Side-chain swaps in a nanobody against the methyltransferase RsmD

The target is ribosomal RNA small subunit methyltransferase D (RsmD) from Alphaproteobacteria, possibly just one domain of it. The modelled site takes in a helix, a strand and nearby loops.

Target sequence: MVSIIGGKNKKTKIEVPKELVRPTSSKKRESIFSILESTSLKNNNNIYKDQFFLDLFAGTGALGLEAISRGAKFCYFFESSEKVINILKNNCIKICKNNNFQIIKEDLNKSNFSIIINSISVIFIDPPYEMNVIANILKSLLKNNLISKKTIIVAECEINTVIEVPTCLNVFNEKFYGKTKILFIKKTN

Starting nanobody (VHH, 119 residues): QLQLVETGGGLVKPGGSLRLSCVVSGFTFDDSIMAWVRQAPGKELEWVSSIFPQLGATRYEDSVKGRFTISTDNAKNTLYLQMSSLKPEDTAVYYCARRDVIGGGRTYWGQGTQVTVSS

A model of the two together, with the target as the first chain:
């Protein structure tokens, strides 16, 4: 069981399946959201109010559900695993309102993101560590016009993973957690 | 073919009660949010109540809390709204709605049933 850290659902527990190998820790989630909120304040932006979030490797939904608890208007959760998707659904129903989430059961290699018609405030990319897919996902997000000047991308990978970030994107912050790192990425201008 | 059919509307005096029903055909409740949504004359659609049948979790608009109760009978594929202590401001067409929470997110609507609260 994992707890929501902040917002209106603070301390609410969400289910974690035994099959999910790498759930984002409470320390990592707390740090991620602290950095996102600090960045938003510096830019005079509210990342939550009337804003849409995207959780591309949703797993249990911990990242996207944290955003919902903190006031995000909506979150899209991408998850392709049959074993995980029912747990993700139950967690979303526990935390979300009627109309502020959607689960997309798709392989990201095959997705054209056509359901997403709103600009996105924050995109979470937390793939299984053996998958070296972040660079390809960044290219796909750009191709499908999902990244605006206000969009912040949060990507997690192993510390030694080299990610070829497209030239129109820039890593503006980086955090290390033992064997993993978290990259904060936005458009360069 | 998926269909949502509401019944149970009518004319009732303030303080009275009504029970709305929505019979659903063509699917089960397992992966859905079921909802009641209303539209008063000349106004926008207003969400009233939702139920997540798999968990039995319910949600209510503040103005109807304590007066309205949403429920399902999964064996009959039927959604209910028990309304009590009705007020003139509850006058509206009441719609049953189903939203799939996995996949493309389509919402399916019934035809609506009229509820009129008047002296």
């Amino acid at each position: 069981m994992v707890s929501i850290i902040g917002g209106k659902n603070k301390k609410t527990k969400i289910e974690v399946p035994k099959e999910l190998v790498r759930p984002t820790s409470s320390k990592k989630r707390e740090s991620i959201f602290s950095i996102l909120e600090s960045t938003s304040l510096k830019n005079n932006n509210n990342i939550y109010k009337d804003q849409f979030f995207l959780d591309l490797f949703a797993g249990t939904g911990a990242l996207g559900l944290e955003a919902i608890s903190r006031g995000a208007k909506f979150c899209y959760f991408f998850e392709s695993s049959e074993k995980v998707i029912n747990i993700l659904k139950n967690n979303c129903i526990k935390i979300c309102k009627n109309n502020n989430f959607q689960i997309i059961k798709e392989d990201l290699n095959k997705s054209n993101f056509s359901i997403i018609i709103n600009s996105i405030s924050v995109i979470f990319i937390d793939p299984p560590y053996e998958m070296n897919v972040i660079a390809n996902i960044l290219k796909s997000l750009l191709k499908n016009n999902l990244i605006s000047k206000k969009t912040i991308i949060v990507a997690e990978c192993e510390i030694n993973t080299v990610i070829e970030v497209p030239t129109c994107l820039n890593v503006f912050n980086e955090k290390f957690y033992g064997k993993t790192k978290i990259l904060f990425i936005k458009k360069t201008n | 073919q998926l269909q949502l059919v509401e019944t149970g509307g009518g004319l009732v005096k303030p303080g009275g009660s009504l029970r709305l029903s929505c019979v659903v055909s063509g699917f089960t409740f397992d992966d859905s949010i079921m909802a009641w949504v209303r539209q008063a004359p000349g106004k926008e659609l207003e969400w009233v109540s939702s139920i997540f049948p798999q968990l039995g979790a319910t949600r209510y608009e503040d103005s109807v809390k304590g007066r309205f109760t949403i429920s399902t009978d999964n064996a009959k594929n039927t959604l209910y709204l028990q309304m009590s202590s009705l007020k003139p401001e509850d006058t509206a067409v009441y719609y049953c709605a189903r939203r799939d929470v996995i996949g493309g997110g389509r919402t399916y609507w019934g035809q609506g049933t009229q509820v009129t609260v008047s002296s």

On the target, the helix contributes Ile85, Lys89, Asn90 and Ile93, a loop runs from Cys96 to Asn99, and the strand includes Phe101 to Ile104. Numbering is sequential along each chain, not an antibody scheme. All structures and effects on binding here are a prediction model's judgments, not measurements. Each step alters the working design, meaning the best nanobody so far.

Step 1 swaps glycine 104 to proline in CDR3. The starting nanobody cannot be placed reliably on the target, so Gly104 has no contacts to assign. The swap is predicted to be beneficial and is carried forward. Pro104 only grazes target Gln102 and Ile115, so the gain may come from proline's ring restricting the loop's shape.

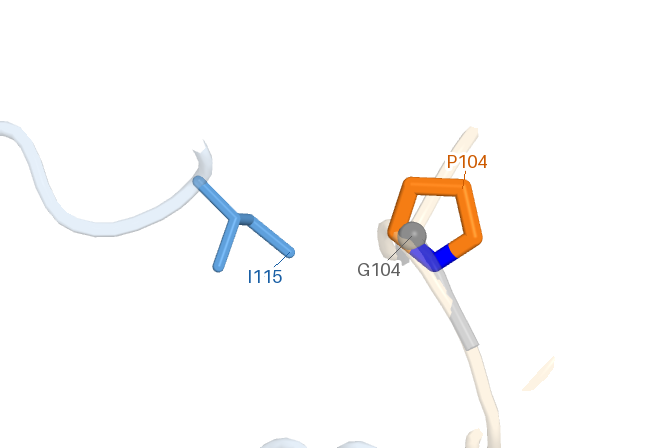
Glycine 104 to proline near target Ile115, with the old residue in gray, the new one in orange and the target residue in blue. Here and below, any dashes link polar atoms that lie close in one sampled model; only those that persist from model to model count as bonds in the text.

Step 2 changes arginine 99 to asparagine in CDR3. Arg99 hydrogen-bonds to target Gln102 and to the backbone of target Asn98. Binding is predicted to weaken sharply, so arginine stays. The variant has no dependable placement, perhaps because asparagine, though polar, is too short to reach the same partners.

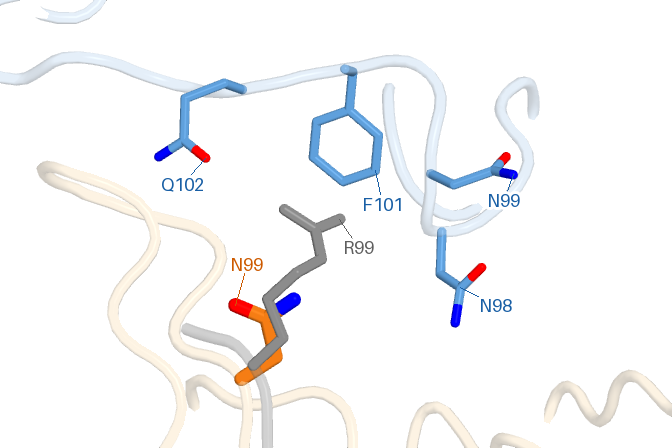
Arginine 99 to asparagine, with target Asn98, Asn99, Phe101 and Gln102.

Step 3 takes leucine 55 to aspartate in CDR2, where the leucine rests against Asn90 and Ile93 of the target helix. This is predicted to be neutral, and the working design keeps leucine. Asp55 retains only a faint contact with target Ile93, which suggests that the lost packing contributes little.

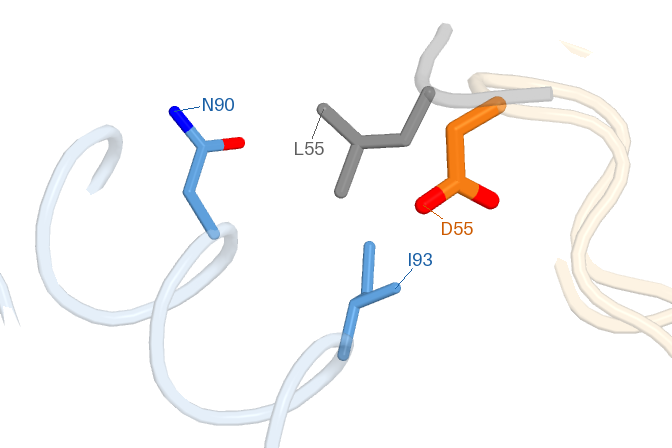
Leucine 55 to aspartate beside target Asn90 and Ile93.

Step 4 swaps glycine 103 to tyrosine in CDR3. The glycine's backbone hydrogen-bonds to target Gln102 and to the backbone of target Ile103. The variant is predicted to bind worse and is dropped. Its position on the target becomes uncertain. A backbone lying this close to the target strand may need glycine's flexibility or small size.

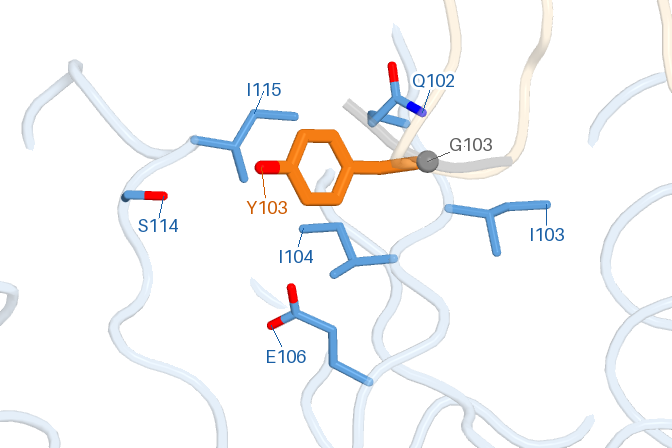
Glycine 103 to tyrosine among target residues including Gln102, Ile103, Ile104 and Ile115.

Step 5 combines isoleucine 33 to glycine in CDR1 with arginine 59 to phenylalanine in CDR2. Ile33 sits against target Ile93 and Asn98, while Arg59 hydrogen-bonds to the backbone of target Cys96. The pair is predicted to be deleterious, and neither swap is kept. No reliable complex emerges. Lost packing or a lost hydrogen bond could contribute, but this step cannot separate the two swaps.

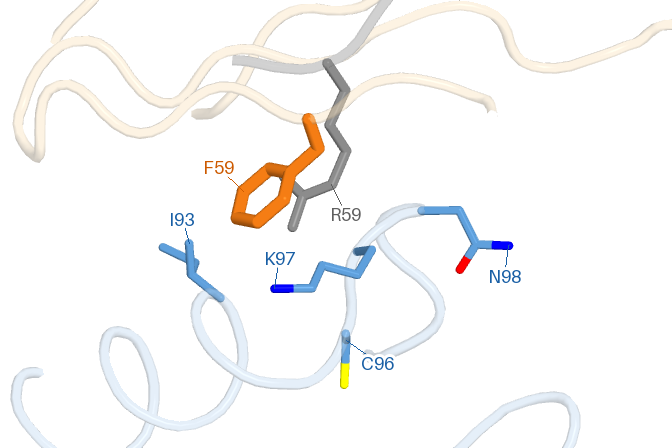
Arginine 59 to phenylalanine, with target Ile93, Cys96, Lys97 and Asn98.

Step 6 changes proline 104 to glutamate and glycine 105 to lysine. Both original residues brush target Gln102, and the proline also brushes target Ile115. Predicted binding is much worse, so the working design stands. The nanobody no longer settles into a trustworthy pose. With so little direct contact to lose, altered CDR3 shape is a plausible cause, from either swap or both.

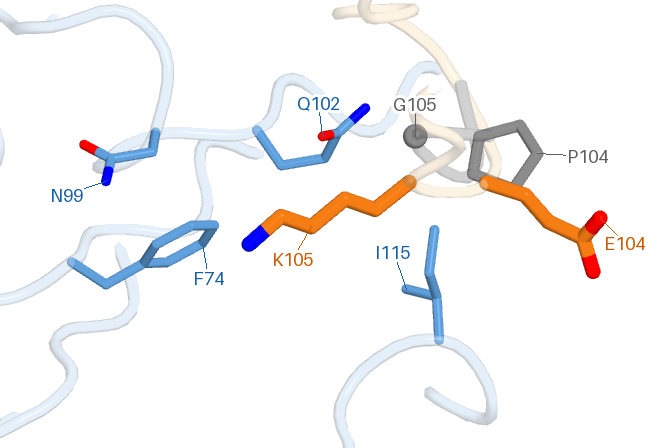
Proline 104 to glutamate and glycine 105 to lysine, with target Phe74, Asn99, Gln102 and Ile115.

Step 7 trims isoleucine 102 to valine in CDR3, where it lies against target Ile85 and Ile103. The prediction is essentially unchanged, and isoleucine is retained. Val102 touches the same residues, so this hydrophobic patch seems to accept either branched side chain.

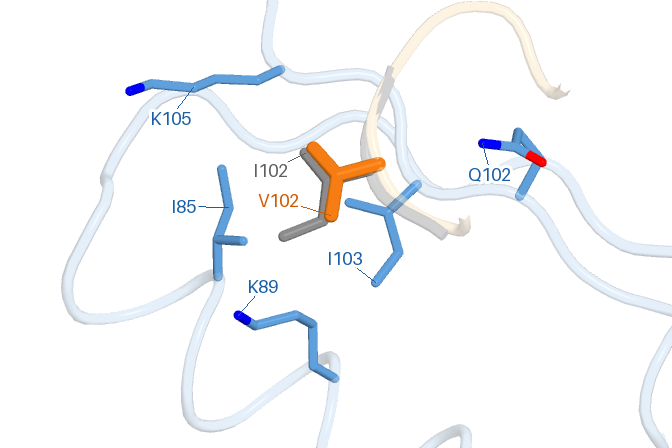
Isoleucine 102 to valine among target residues including Ile85, Lys89 and Ile103.

Step 8 swaps arginine 59 to valine, replacing the side chain that bonds to the backbone of target Cys96. The swap is predicted to be neutral and is not adopted. Val59 leans on target Lys97, while binder Ser50 loses its hydrogen bond to target Asn98. The new packing may offset the losses, or those bonds may matter little.

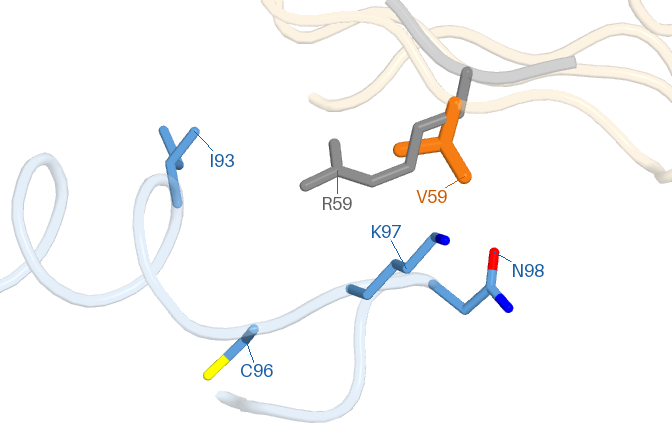
Arginine 59 to valine, with target Ile93, Cys96, Lys97 and Asn98.

Step 9 changes glutamine 54 to glutamate in CDR2. Gln54 hydrogen-bonds to Lys89 on the target helix. The swap is predicted to strengthen binding and joins Pro104 in the working design. Glu54 forms a salt bridge with that lysine. Glutamate has nearly the same shape as glutamine, so it probably adds charge attraction without disturbing the fit.

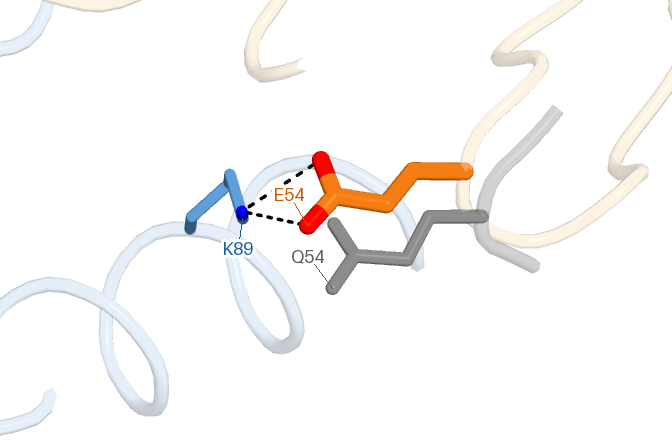
Glutamine 54 to glutamate beside target Lys89.

Step 10 pairs glutamate 54 to lysine with aspartate 100 to threonine in CDR3. Glu54 holds the salt bridge to target Lys89, and the backbone of Asp100 hydrogen-bonds to target Gln102. Together the swaps are predicted to be strongly deleterious, and both are discarded. The model cannot place this variant with confidence. Repulsion between the two lysines is a reasonable guess, though the threonine may contribute too.

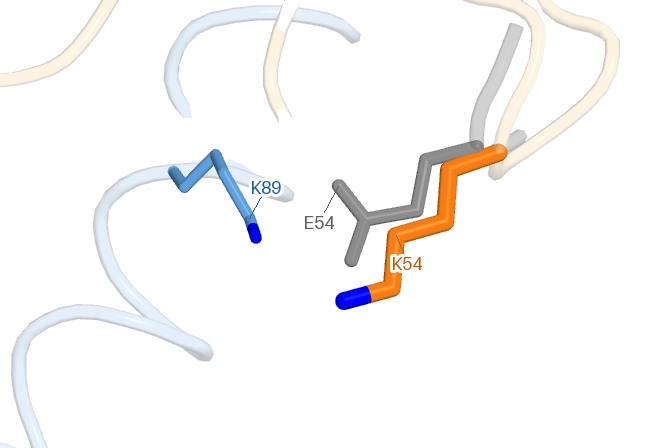
Glutamate 54 to lysine beside target Lys89.

Step 11 takes glutamate 54 to tryptophan and arginine 99 to leucine. Glu54 pairs with target Lys89, and in the current model Arg99 only skims target Phe74, Asn99 and Gln102. This variant is predicted to bind far worse and is set aside. Its binding mode is unresolved. Both swaps trade a charge for a hydrophobic group, and either could be responsible.

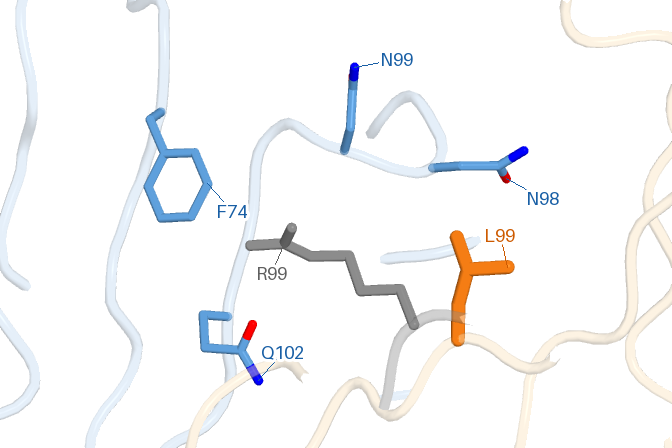
Arginine 99 to leucine, with target Phe74, Asn98, Asn99 and Gln102.

Step 12 swaps arginine 99 to glutamate alone, starting from the same light contacts with target Phe74, Asn99 and Gln102. A large loss of binding is predicted, and arginine remains. There is no credible pose to inspect, but glutamate is shorter, oppositely charged and unable to donate side-chain hydrogen bonds, any of which could matter.

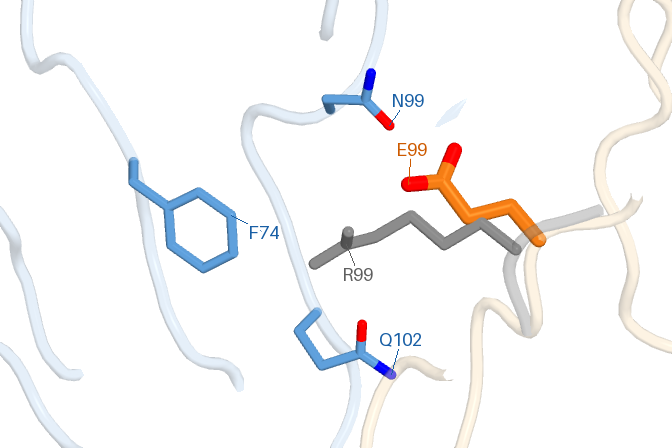
Arginine 99 to glutamate, with target Phe74, Asn99 and Gln102.

Step 13 changes arginine 99 to methionine, putting a long, uncharged side chain where arginine skims those same target residues. It is predicted to weaken binding greatly and is not kept. Again the placement is unreliable. Length alone seems insufficient, which points to arginine's guanidinium group, although its faint contacts in this working design do not explain so large an effect.

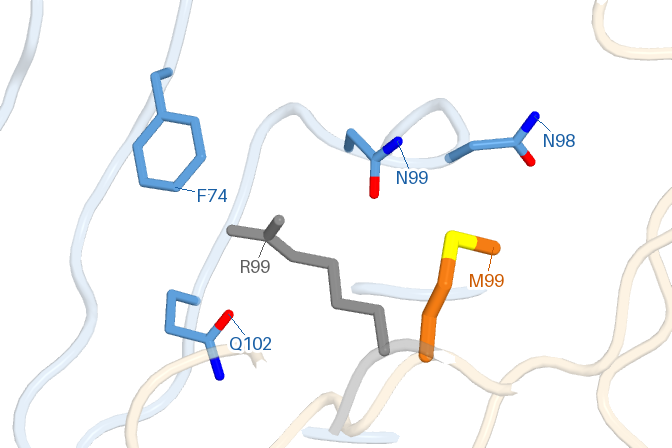
Arginine 99 to methionine, with target Phe74, Asn98, Asn99 and Gln102.

Step 14 takes glycine 103 to aspartate, at the position whose backbone bonds to target Gln102 and Ile103. The swap is predicted to be highly deleterious, so glycine stays. No well-defined complex results. As with tyrosine, adding a side chain may hinder the loop's approach to the target strand.

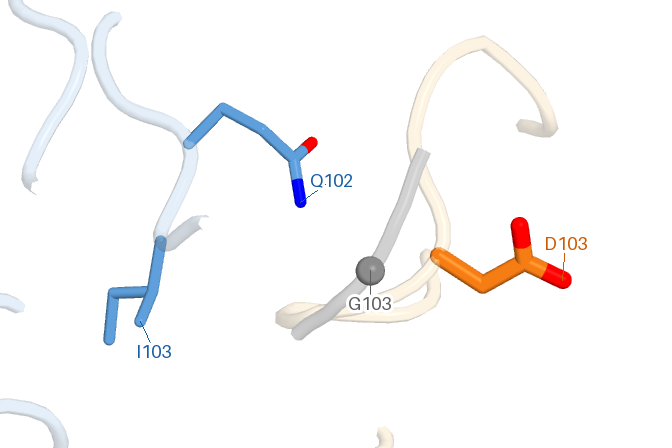
Glycine 103 to aspartate beside target Gln102 and Ile103.

Step 15 combines arginine 59 to tyrosine with glycine 103 to tyrosine. Arg59 now hydrogen-bonds to the backbones of target Ile93 and Cys96, and Gly103 to target Gln102 and Ile103. The combination is predicted to bind much worse and is dropped. Tyr59 keeps the bond to target Ile93 and rests on target Lys97, and binder Trp47 gains contact with target Asn98. Tyr103 keeps the backbone pairing with target Ile103, but the bonds to target Cys96 and Gln102 are gone. Step 4 makes Tyr103 a likely contributor, without excluding a cost from Tyr59.

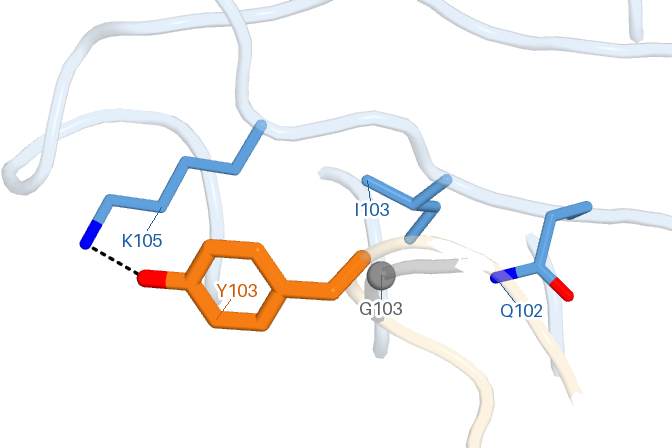
Glycine 103 to tyrosine, with target Gln102, Ile103 and Lys105.

Step 16 swaps isoleucine 33 to valine and valine 101 to isoleucine. Ile33 at this point just grazes target Phe101. Val101, in CDR3, sits against target Lys89 and Phe101 while its backbone bonds to target Gln102 and Ile103. The pair is predicted to strengthen binding greatly, and both swaps enter the working design. Ile101 keeps the valine's contacts and also reaches target Ile93, Val33 lightly touches target Asn98, and binder Trp47 settles against that asparagine. The extra methyl group at 101 may fill space between helix and strand while the smaller residue at 33 makes room, but neither swap is tested alone.

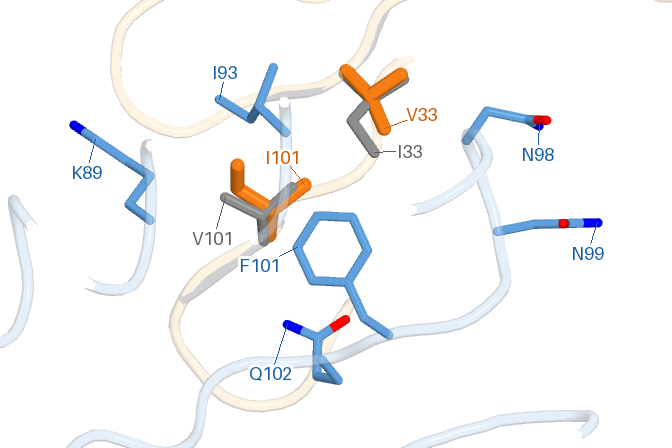
Isoleucine 33 to valine and valine 101 to isoleucine among target residues including Lys89, Ile93, Asn98 and Phe101.

Step 17 changes arginine 99 to tyrosine. In this working design, Arg99 hydrogen-bonds to target Gln102 and to the backbones of target Asn98 and Phe101. Predicted binding falls steeply, and arginine is retained. Tyr99 lies against target Asn99 and makes none of those bonds. Binder Trp47 gains a hydrogen bond to target Asn98, but binder Ser50 and Phe52 lose their packing there, and binder Ile101 loses its packing against target Ile93. A phenol ring apparently cannot replace arginine's spread of hydrogen-bond donors.

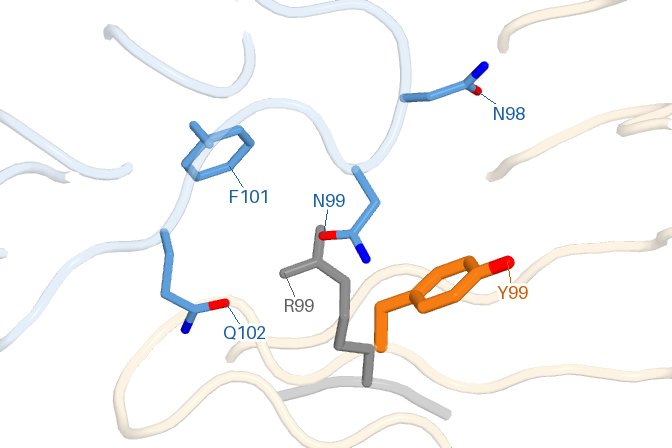
Arginine 99 to tyrosine, with target Asn98, Asn99, Phe101 and Gln102.

Step 18 swaps aspartate 31 to asparagine in CDR1, where Asp31 forms a salt bridge with target Lys89. The change is predicted to be neutral, and aspartate stays. Asn31 still hydrogen-bonds to the lysine, and its missing charge may matter little with binder Glu54 already present.

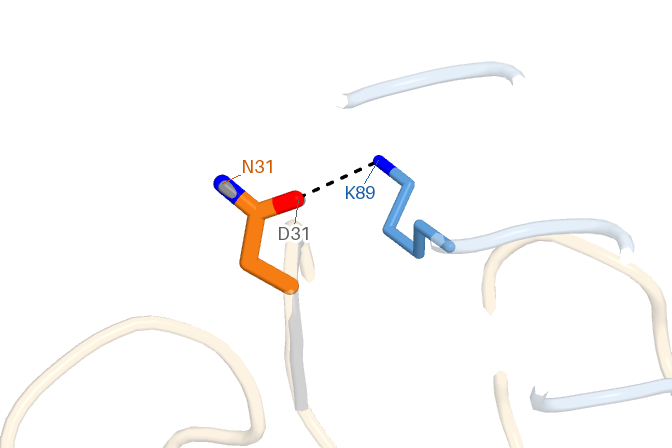
Aspartate 31 to asparagine beside target Lys89.

The best design of the series is the one from step 16, which differs from the start by Val33, Glu54, Ile101 and Pro104. It is predicted to bind far better than the starting nanobody, with a confidently modelled interface.

Final sequence: QLQLVETGGGLVKPGGSLRLSCVVSGFTFDDSVMAWVRQAPGKELEWVSSIFPELGATRYEDSVKGRFTISTDNAKNTLYLQMSSLKPEDTAVYYCARRDIIGPGRTYWGQGTQVTVSS

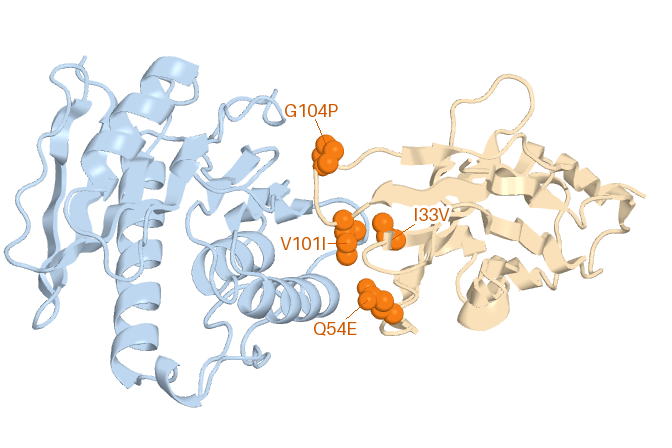
The whole final complex, with the target in pale blue, the nanobody in pale orange and the side chains that differ from the start as orange spheres.

For this target, the predictions favor a CDR3 that runs along the strand, with the backbones of binder residues 100, 101 and 103 bonding to target Gln102 and, for the latter two, Ile103. Branched hydrophobic side chains suit this stretch. Binder Ile101, favored together with Val33, meets target Lys89, Ile93 and Phe101, and isoleucine or valine at binder position 102 covers target Ile85 and Ile103. Around them, the preferred binder residues are arginine at 99 to bond with the target loop and strand, glycine at 103, and proline at 104, probably for loop shape. In CDR2, glutamate at 54 is favored opposite target Lys89.

Binder positions 31, 55 and 59 look more forgiving, accepting asparagine, aspartate and valine respectively with little predicted change. The predictions argue against replacing binder Arg99 or adding a side chain at Gly103. They also disfavor variants with lysine or tryptophan at 54, glycine at 33, aromatic residues at 59 or charges at 104 and 105, though each of these appears only alongside another swap.